# Recognition of Cas2 by a nanobody

The target is the bacterial CRISPR-associated endoribonuclease Cas2: MFYVVSYDITDNKKRNKIIKYLESYGVRVQYSVFEAELNETQLNSLKRNLKKSINLNEDTIRIYPLCSECRKKIETIGIDKGSYYKKDFLIV

The starting nanobody, numbered sequentially along its chain, is: QVQLQESGGGLVQAGGSLRLSCVASGRTEGLLKMVWFRQAPGKERKFVAAIVGPYTNYAESVKGRFTISRDNAKNTVHLQMNSLKPEDTAVYYCHSRDVDTGEDYWGKGTQVTVSS

Here is the predicted structure of the unmutated complex.
């Protein structure tokens, strides 16, 4: 299943850790938005690890499932910022 | 425990092609993103290409020449290297970080030498 993951995390260090973590599941497409293609087991793993990593009283992560036909209809207006975030692949 | 093993390196003339493979063994369920790096003698290890699900990304210096692909049934990632240049001479490493444990895994590398 294809997923869009949007996050709003207050603490900068915590947010950067979450970004690095999400990059192992998918790709960053916006400042606070990732895309990933996951099965149920991988999604459950993602949810468990995100829950451990955020402040549940201050932070929010939203996960949107998107069907195959709906995914094909995604439109981008303006520049594709995905290339801006490609530098994150260089961190080991 | 996870092990990554590269193969397919060798000596090739400029303009030639090579196909690298990285085979993952052990508990591979958490290895969602696979990355190729390369290290030339006396230089730092540099990003080459990455694959995670359907998504791919490439270093600017290899775009249009290299193609990363993955066969999940065989736990294998390939790097097809076309139009090779002497500047591509390096040891090529595959890498993954397990999403569940956070551990990094590296292969031992495979040498690619491109002669002019």
């Amino acid at each position: 299943m294809f997923y869009v993951v949007s996050y709003d995390i207050t603490d900068n260090k915590k947010r950067n850790k979450i970004i690095k973590y999400l990059e192992s599941y998918g790709v960053r497409v916006q400042y606070s938005v990732f895309e990933a293609e996951l099965n149920e087991t991988q999604l459950n793993s993602l949810k468990r690890n995100l829950k451990k990593s955020i402040n549940l009283n201050e932070d929010t992560i939203r996960i949107y499932p998107l069907c195959s036909e709906c995914r094909k209809k995604i439109e981008t207006i303006g520049i594709d910022k995905g290339s801006y975030y490609k530098k994150d692949f260089l961190i080991v | 425990q996870v092990q990554l093993q590269e193969s397919g390196g060798g000596l090739v003339q400029a303009g030639g092609s090579l196909r690298l493979s990285c085979v993952a063994s052990g508990r591979t369920e958490g290895l969602l993103k696979m990355v190729w790096f390369r290290q030339a003698p006396g230089k730092e290890r540099k990003f080459v290409a990455a694959i995670v699900g359907p998504y791919t990304n490439y270093a600017e210096s290899v775009k249009g020449r290299f193609t990363i692909s993955r066969d999940n049934a065989k736990n294998t990632v390939h790097l097809q290297m076309n139009s090779l240049k002497p500047e591509d001479t390096a040891v090529y490493y595959c890498h993954s970080r397990d999403v569940d444990t956070g551990e990094d895994y590296w292969g031992k590398g495979t040498q690619v030498t491109v002669s002019s």

All structures and shifts in binding described here come from computation, not experiment.

## CDR1 and CDR2 at target Y25 and the neighboring strands

The first mutant is L32F, in CDR1, where the leucine packs against target helix residues Y25 and Q42. It is predicted to bind far more weakly. No reliable pose emerges, perhaps because the larger, rigid ring cannot fit where leucine sits. The starting design remains the current lead.

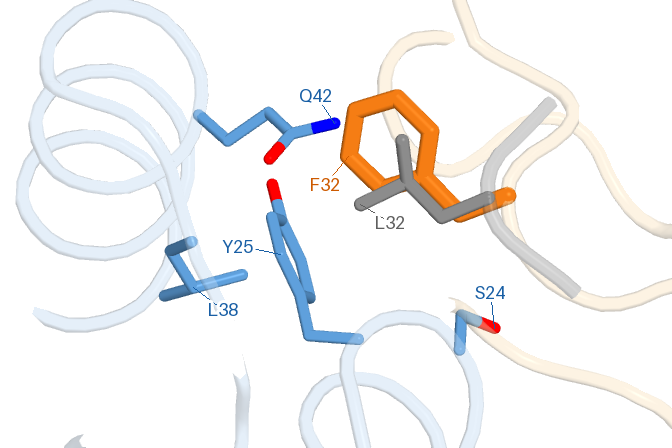
L32F beside target S24, Y25, L38 and Q42, with the old side chain gray, the new one orange and target residues blue. Dashes in these pictures mark polar contacts in a single prediction; the discussion ignores those that don't recur across predictions.

G53N/Y55W/N57D alters CDR2. G53 has no steady partner, Y55 lies on target V27, E35 and A36 and hydrogen-bonds to E35 and R71, and N57 rests against target K86 and F89. The modelled interaction gets stronger, and this mutant becomes the current lead. W55 gives up the hydrogen bonds but extends its packing to target F2, D57 forms a salt bridge with K86, and N53 grazes target E37. A broader ring and a complementary charge may both help, though this mutant cannot separate them.

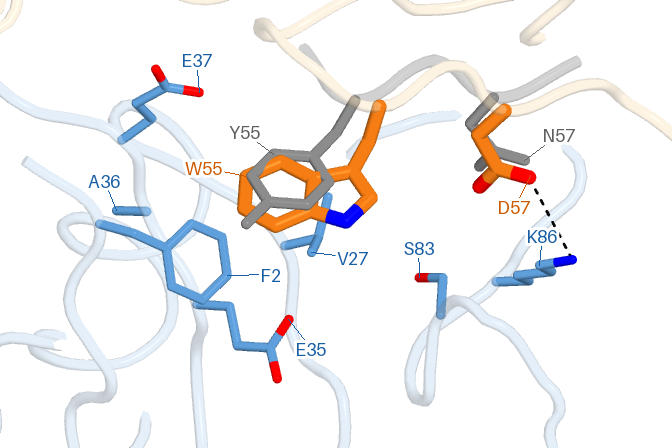
Y55W/N57D with target F2, V27, E35, A36, E37 and K86.

## The S45 helix and the loop around K86

In CDR3, D100Y replaces an aspartate that hydrogen-bonds to target S45. The mutant is predicted to bind more tightly and takes over as the current lead. Y100 packs on S45, while binder P54 gains contact with target R71 and binder R97 bonds to the backbone of target K20. This stretch of helix may suit a broad ring better than a small charged group.

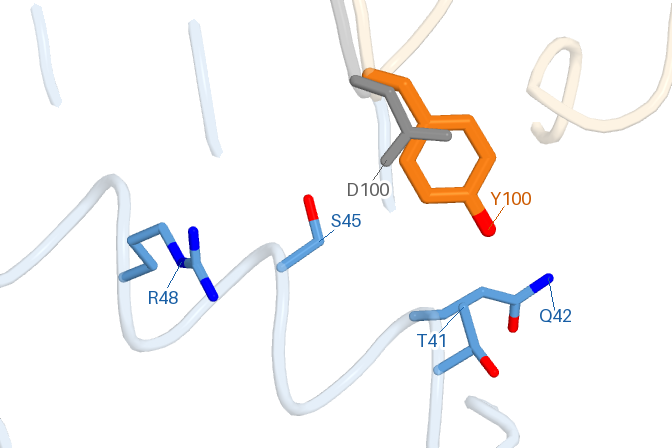
D100Y with target T41, Q42, S45 and R48.

D57N restores the original asparagine in place of the aspartate paired with target K86. Predicted binding weakens, so D57 stays. Asparagine still touches K86 but cannot form the salt bridge, and several contacts shift elsewhere. Because the two side chains are so similar in shape, the charge probably contributed to the earlier CDR2 gain.

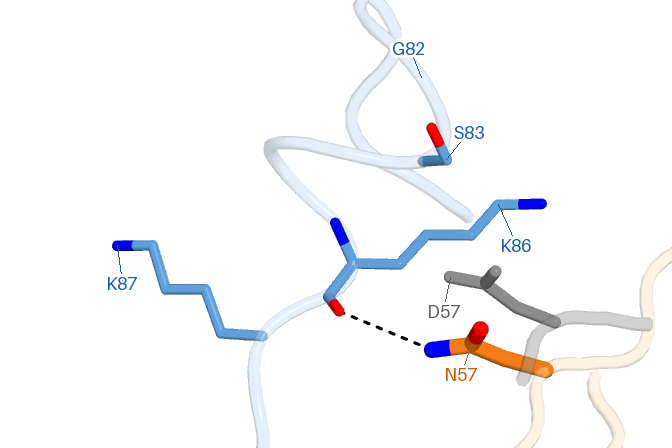
D57N with target G82, S83, K86 and K87.

A50L enlarges a CDR2 residue that has no steady target contact in the current lead. The modelled interaction is essentially unchanged, and alanine is kept. Leucine only brushes target V27 and L90, apparently finding room but little to grip.

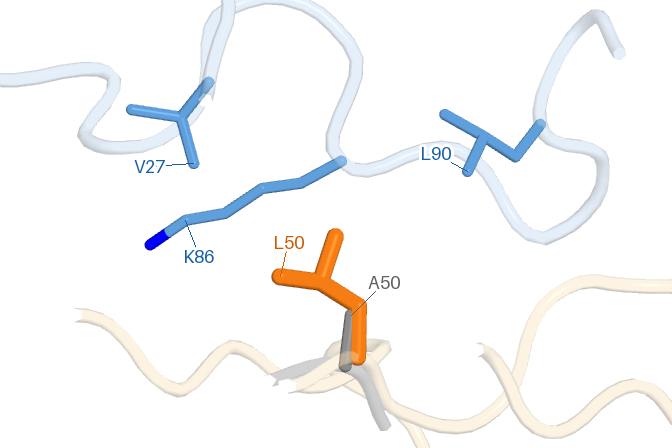
A50L with target V27, K86 and L90.

## Around Y25 and G26, and along CDR3

L32T/V52L/V99I changes a residue in each CDR. L32 packs on target Y25 and Q42, V52 on target G26, and V99 on target S24 and Y25, with a backbone hydrogen bond to Y25. Predicted binding falls sharply, and the mutant is dropped. It has no dependable pose, and the loss cannot be assigned to any one change.

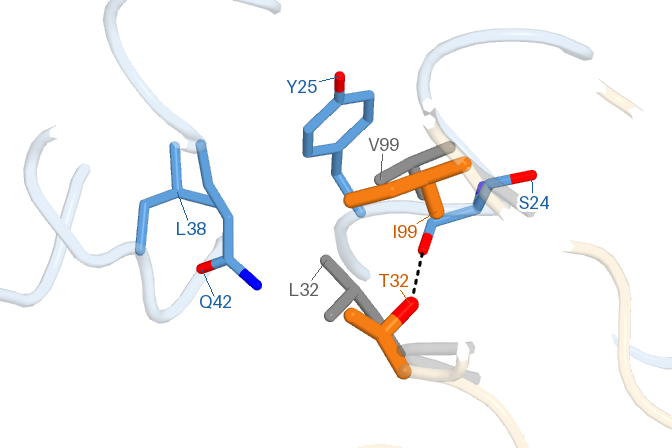
L32T and V99I with target S24, Y25, L38 and Q42.

Y100S removes the ring that lies on target S45. This mutant is expected to bind more weakly than the current lead. Serine makes no steady contact, probably because it is too short, and the salt bridge from binder D57 to target K86 also disappears.

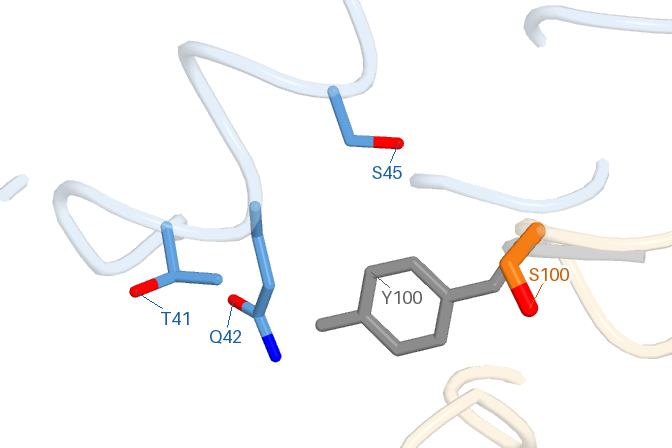
Y100S with target T41, Q42 and S45.

V52F puts an aromatic ring in place of the CDR2 valine that packs on target G26. The modelled interaction gets much weaker. No convincing pose is found. Glycine has no side chain, so valine presumably sits close to the target backbone, with little room for a ring.

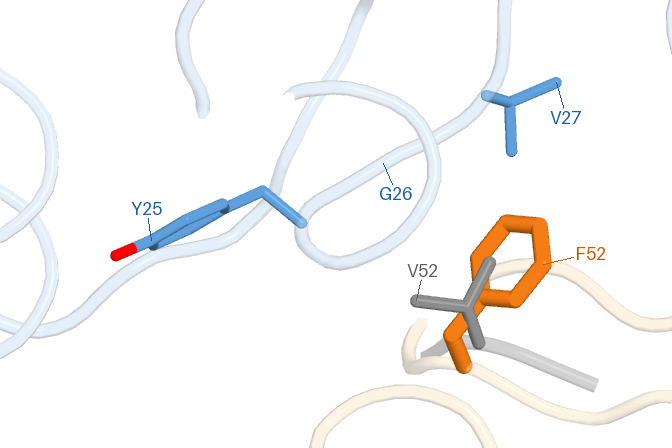
V52F with target Y25, G26 and V27.

D104G strips the side chain from a CDR3 residue that only skims target V92. Predicted binding stays about level, and the current lead keeps D104. Glycine has no steady contact, and the links from binder P54 to target R71 and binder R97 to target K20 vanish too, suggesting that these contacts contribute little.

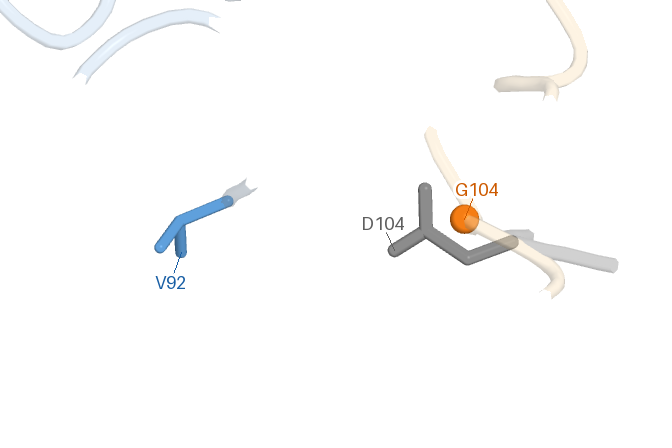
D104G with target V92.

## The helical face at Y25, Q42 and S45

L32V shortens the leucine that spans target Y25 and Q42. The modelled interaction weakens, and leucine is retained. Valine still packs on Y25 but no longer reaches Q42. Together with L32F, this suggests that the site needs a particular length and shape as well as a nonpolar surface.

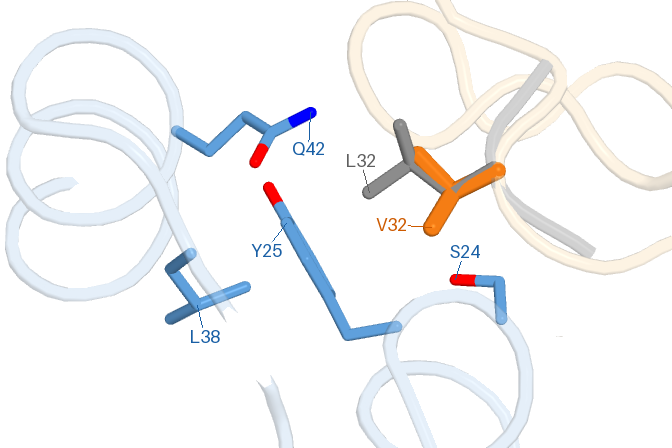
L32V with target S24, Y25, L38 and Q42.

Y100R trades the ring on target S45 for a long, positively charged side chain. The mutant is predicted to bind more weakly. Arginine settles on no target residue, so length alone does not seem to replace the flat face of tyrosine.

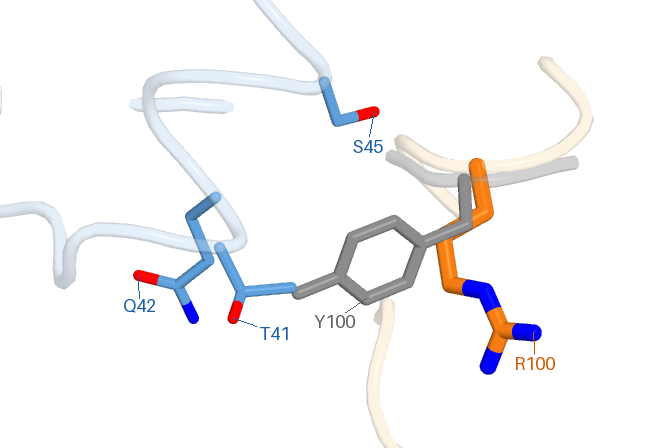
Y100R with target T41, Q42 and S45.

L32N places an amide of roughly leucine's shape where leucine meets target Y25 and Q42. A large loss of binding is predicted, and the pose becomes unreliable. Burying a polar group against the Y25 ring probably costs hydrogen bonds to water without repaying them.

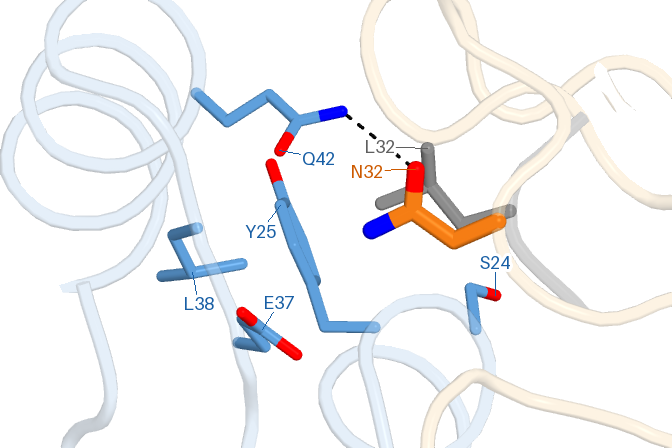
L32N with target S24, Y25, E37, L38 and Q42.

L32G/K33R/V99I alters the leucine on target Y25 and Q42, the valine on target S24 and Y25, and a CDR1 lysine. That lysine, K33, forms a salt bridge with target E23, bonds to the backbone of E23 and G26, and lies near the like charge of target K86. The modelled interaction becomes far weaker, leaving the current lead in place. No trustworthy pose remains. Losing leucine's side chain is a plausible cause, but the changes are not separated here.

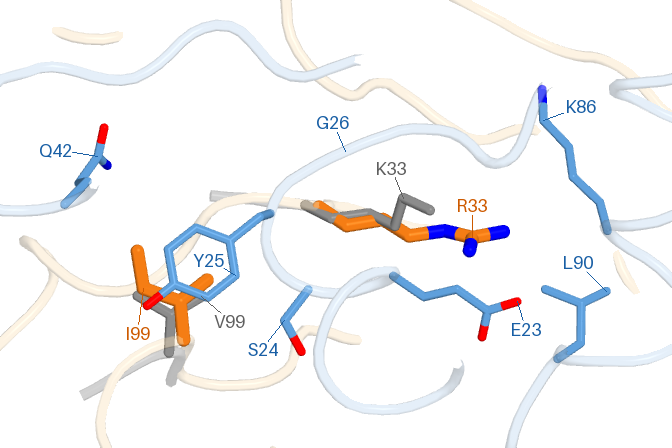
K33R/V99I with target E23, S24, Y25, G26, Q42 and K86.

Y100L swaps the tyrosine on target S45 for a branched aliphatic residue. It is predicted to bind much more weakly. Leucine scarcely reaches S45, and the salt bridges from binder K33 and D57 to target E23 and K86 are lost. Hydrophobicity alone appears insufficient, although the local contacts do not explain why the drop is so large.

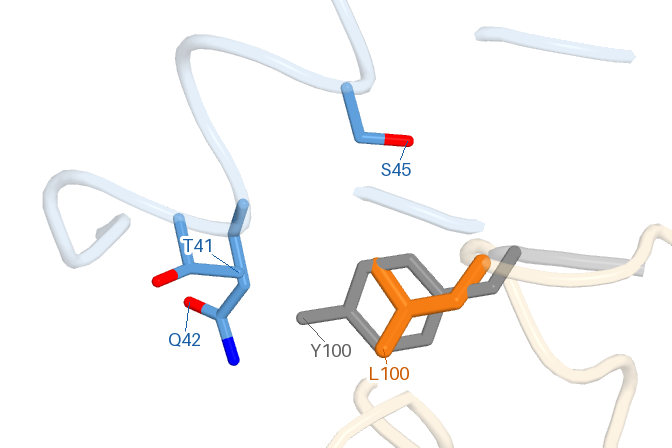
Y100L with target T41, Q42 and S45.

## From the K20 helix to G26

K33R/V99I/D104F changes the lysine paired with target E23, the valine on target S24 and Y25, and the aspartate at the edge of target V92. Predicted binding is weaker, and Y100, K33, V99 and D104 all stay as they are in the current lead. R33 keeps the bond to the target G26 backbone but loses the E23 salt bridge, and binder D57 loses its bridge to K86. I99 adds contact with target Q42, and F104 packs on V92. The new packing may not make up for the lost charge pairs. A pose does survive here, which points to L32G as the likely reason the earlier K33R/V99I combination lacked one.

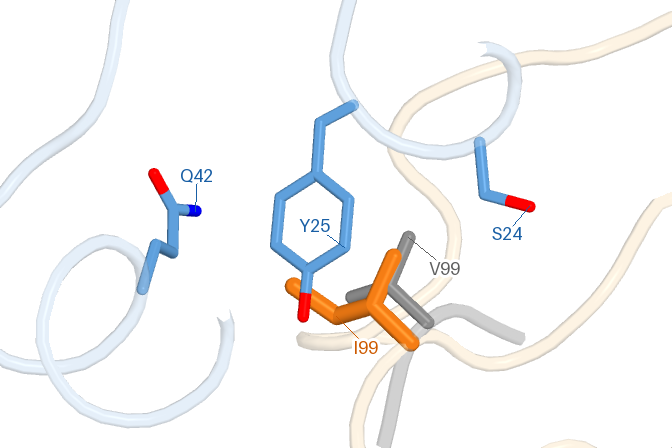
V99I with target S24, Y25 and Q42.

R97F replaces a CDR3 arginine that packs on target S24 and hydrogen-bonds to the backbone of target K20. The modelled interaction gets stronger, making this mutant the current lead. The pose shifts, and F97 packs on target K20 and Y21. Binder V52 regains contact with target Y25 and the V99 backbone bonds to target N49, while binder K33 loses its E23 salt bridge. The ring probably suits Y21 and the aliphatic stem of K20, and it also removes a positive charge near that lysine.

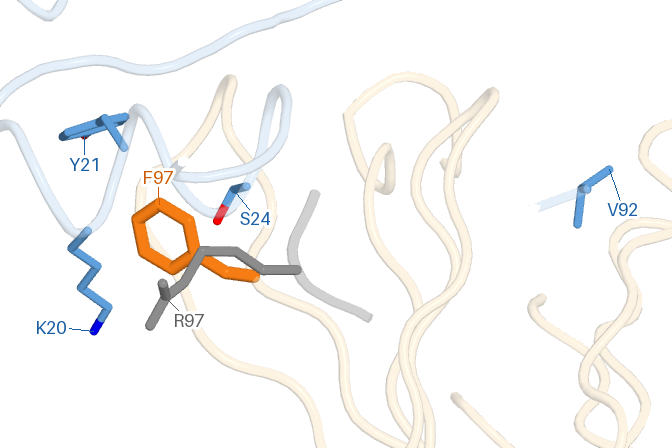
R97F with target K20, Y21, S24 and V92.

V52P substitutes proline for the valine now packed on target Y25 and G26. The mutant is predicted to bind far more weakly and is set aside. Proline makes no steady contact, the pose moves, and binder Y100 leaves target S45. Binder F37 and F47 gain contact with target F89, apparently without compensating. Proline's constrained backbone may distort CDR2.

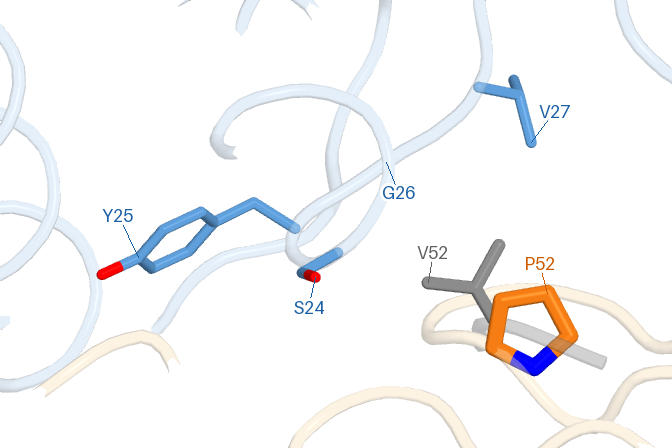
V52P with target S24, Y25, G26 and V27.

## The interface as a whole

The best design carries G53N/Y55W/N57D/R97F/D100Y. It is predicted to bind far more tightly than the starting nanobody, with moderate confidence in the modelled interface.

Its sequence is: QVQLQESGGGLVQAGGSLRLSCVASGRTEGLLKMVWFRQAPGKERKFVAAIVNPWTDYAESVKGRFTISRDNAKNTVHLQMNSLKPEDTAVYYCHSFDVYTGEDYWGKGTQVTVSS

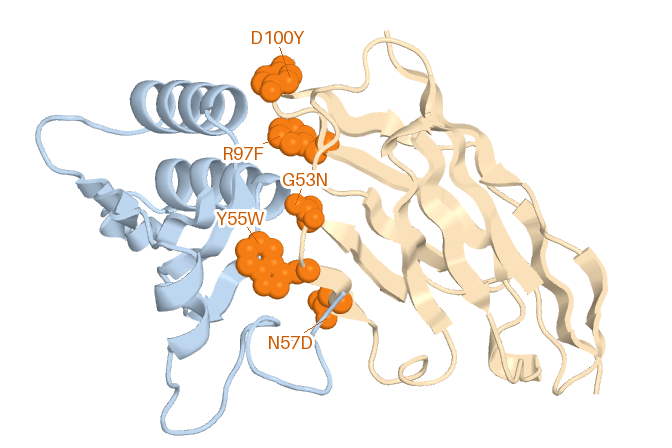
The final complex, with the target pale blue, the binder pale orange and side chains that differ from the start as orange spheres.

The predictions favor a close-fitting aliphatic center around target Y25, made of binder L32, V52 and V99. Position 32 prefers leucine, which also reaches target Q42, and position 52 prefers valine against target G26. V99 is less firmly established, since it was only changed in combination.

Around this center, the predictions favor aromatic rings: F97 on target K20 and Y21, Y100 on target S45, and W55 across target F2, V27, E35 and A36, although W55 was never tested alone. Aspartate is preferred to asparagine at binder position 57, even though its bridge to target K86 is not among the final contacts. Binder K33 bonds to the target E23 backbone. Binder D104 pairs with target K20 in the final pose, so its earlier tolerance of glycine may no longer hold.

The changes to avoid are bulkier, shorter or polar residues at binder position 32, phenylalanine or proline at 52, and serine, arginine or leucine at 100. Leucine at 50 brings no predicted benefit.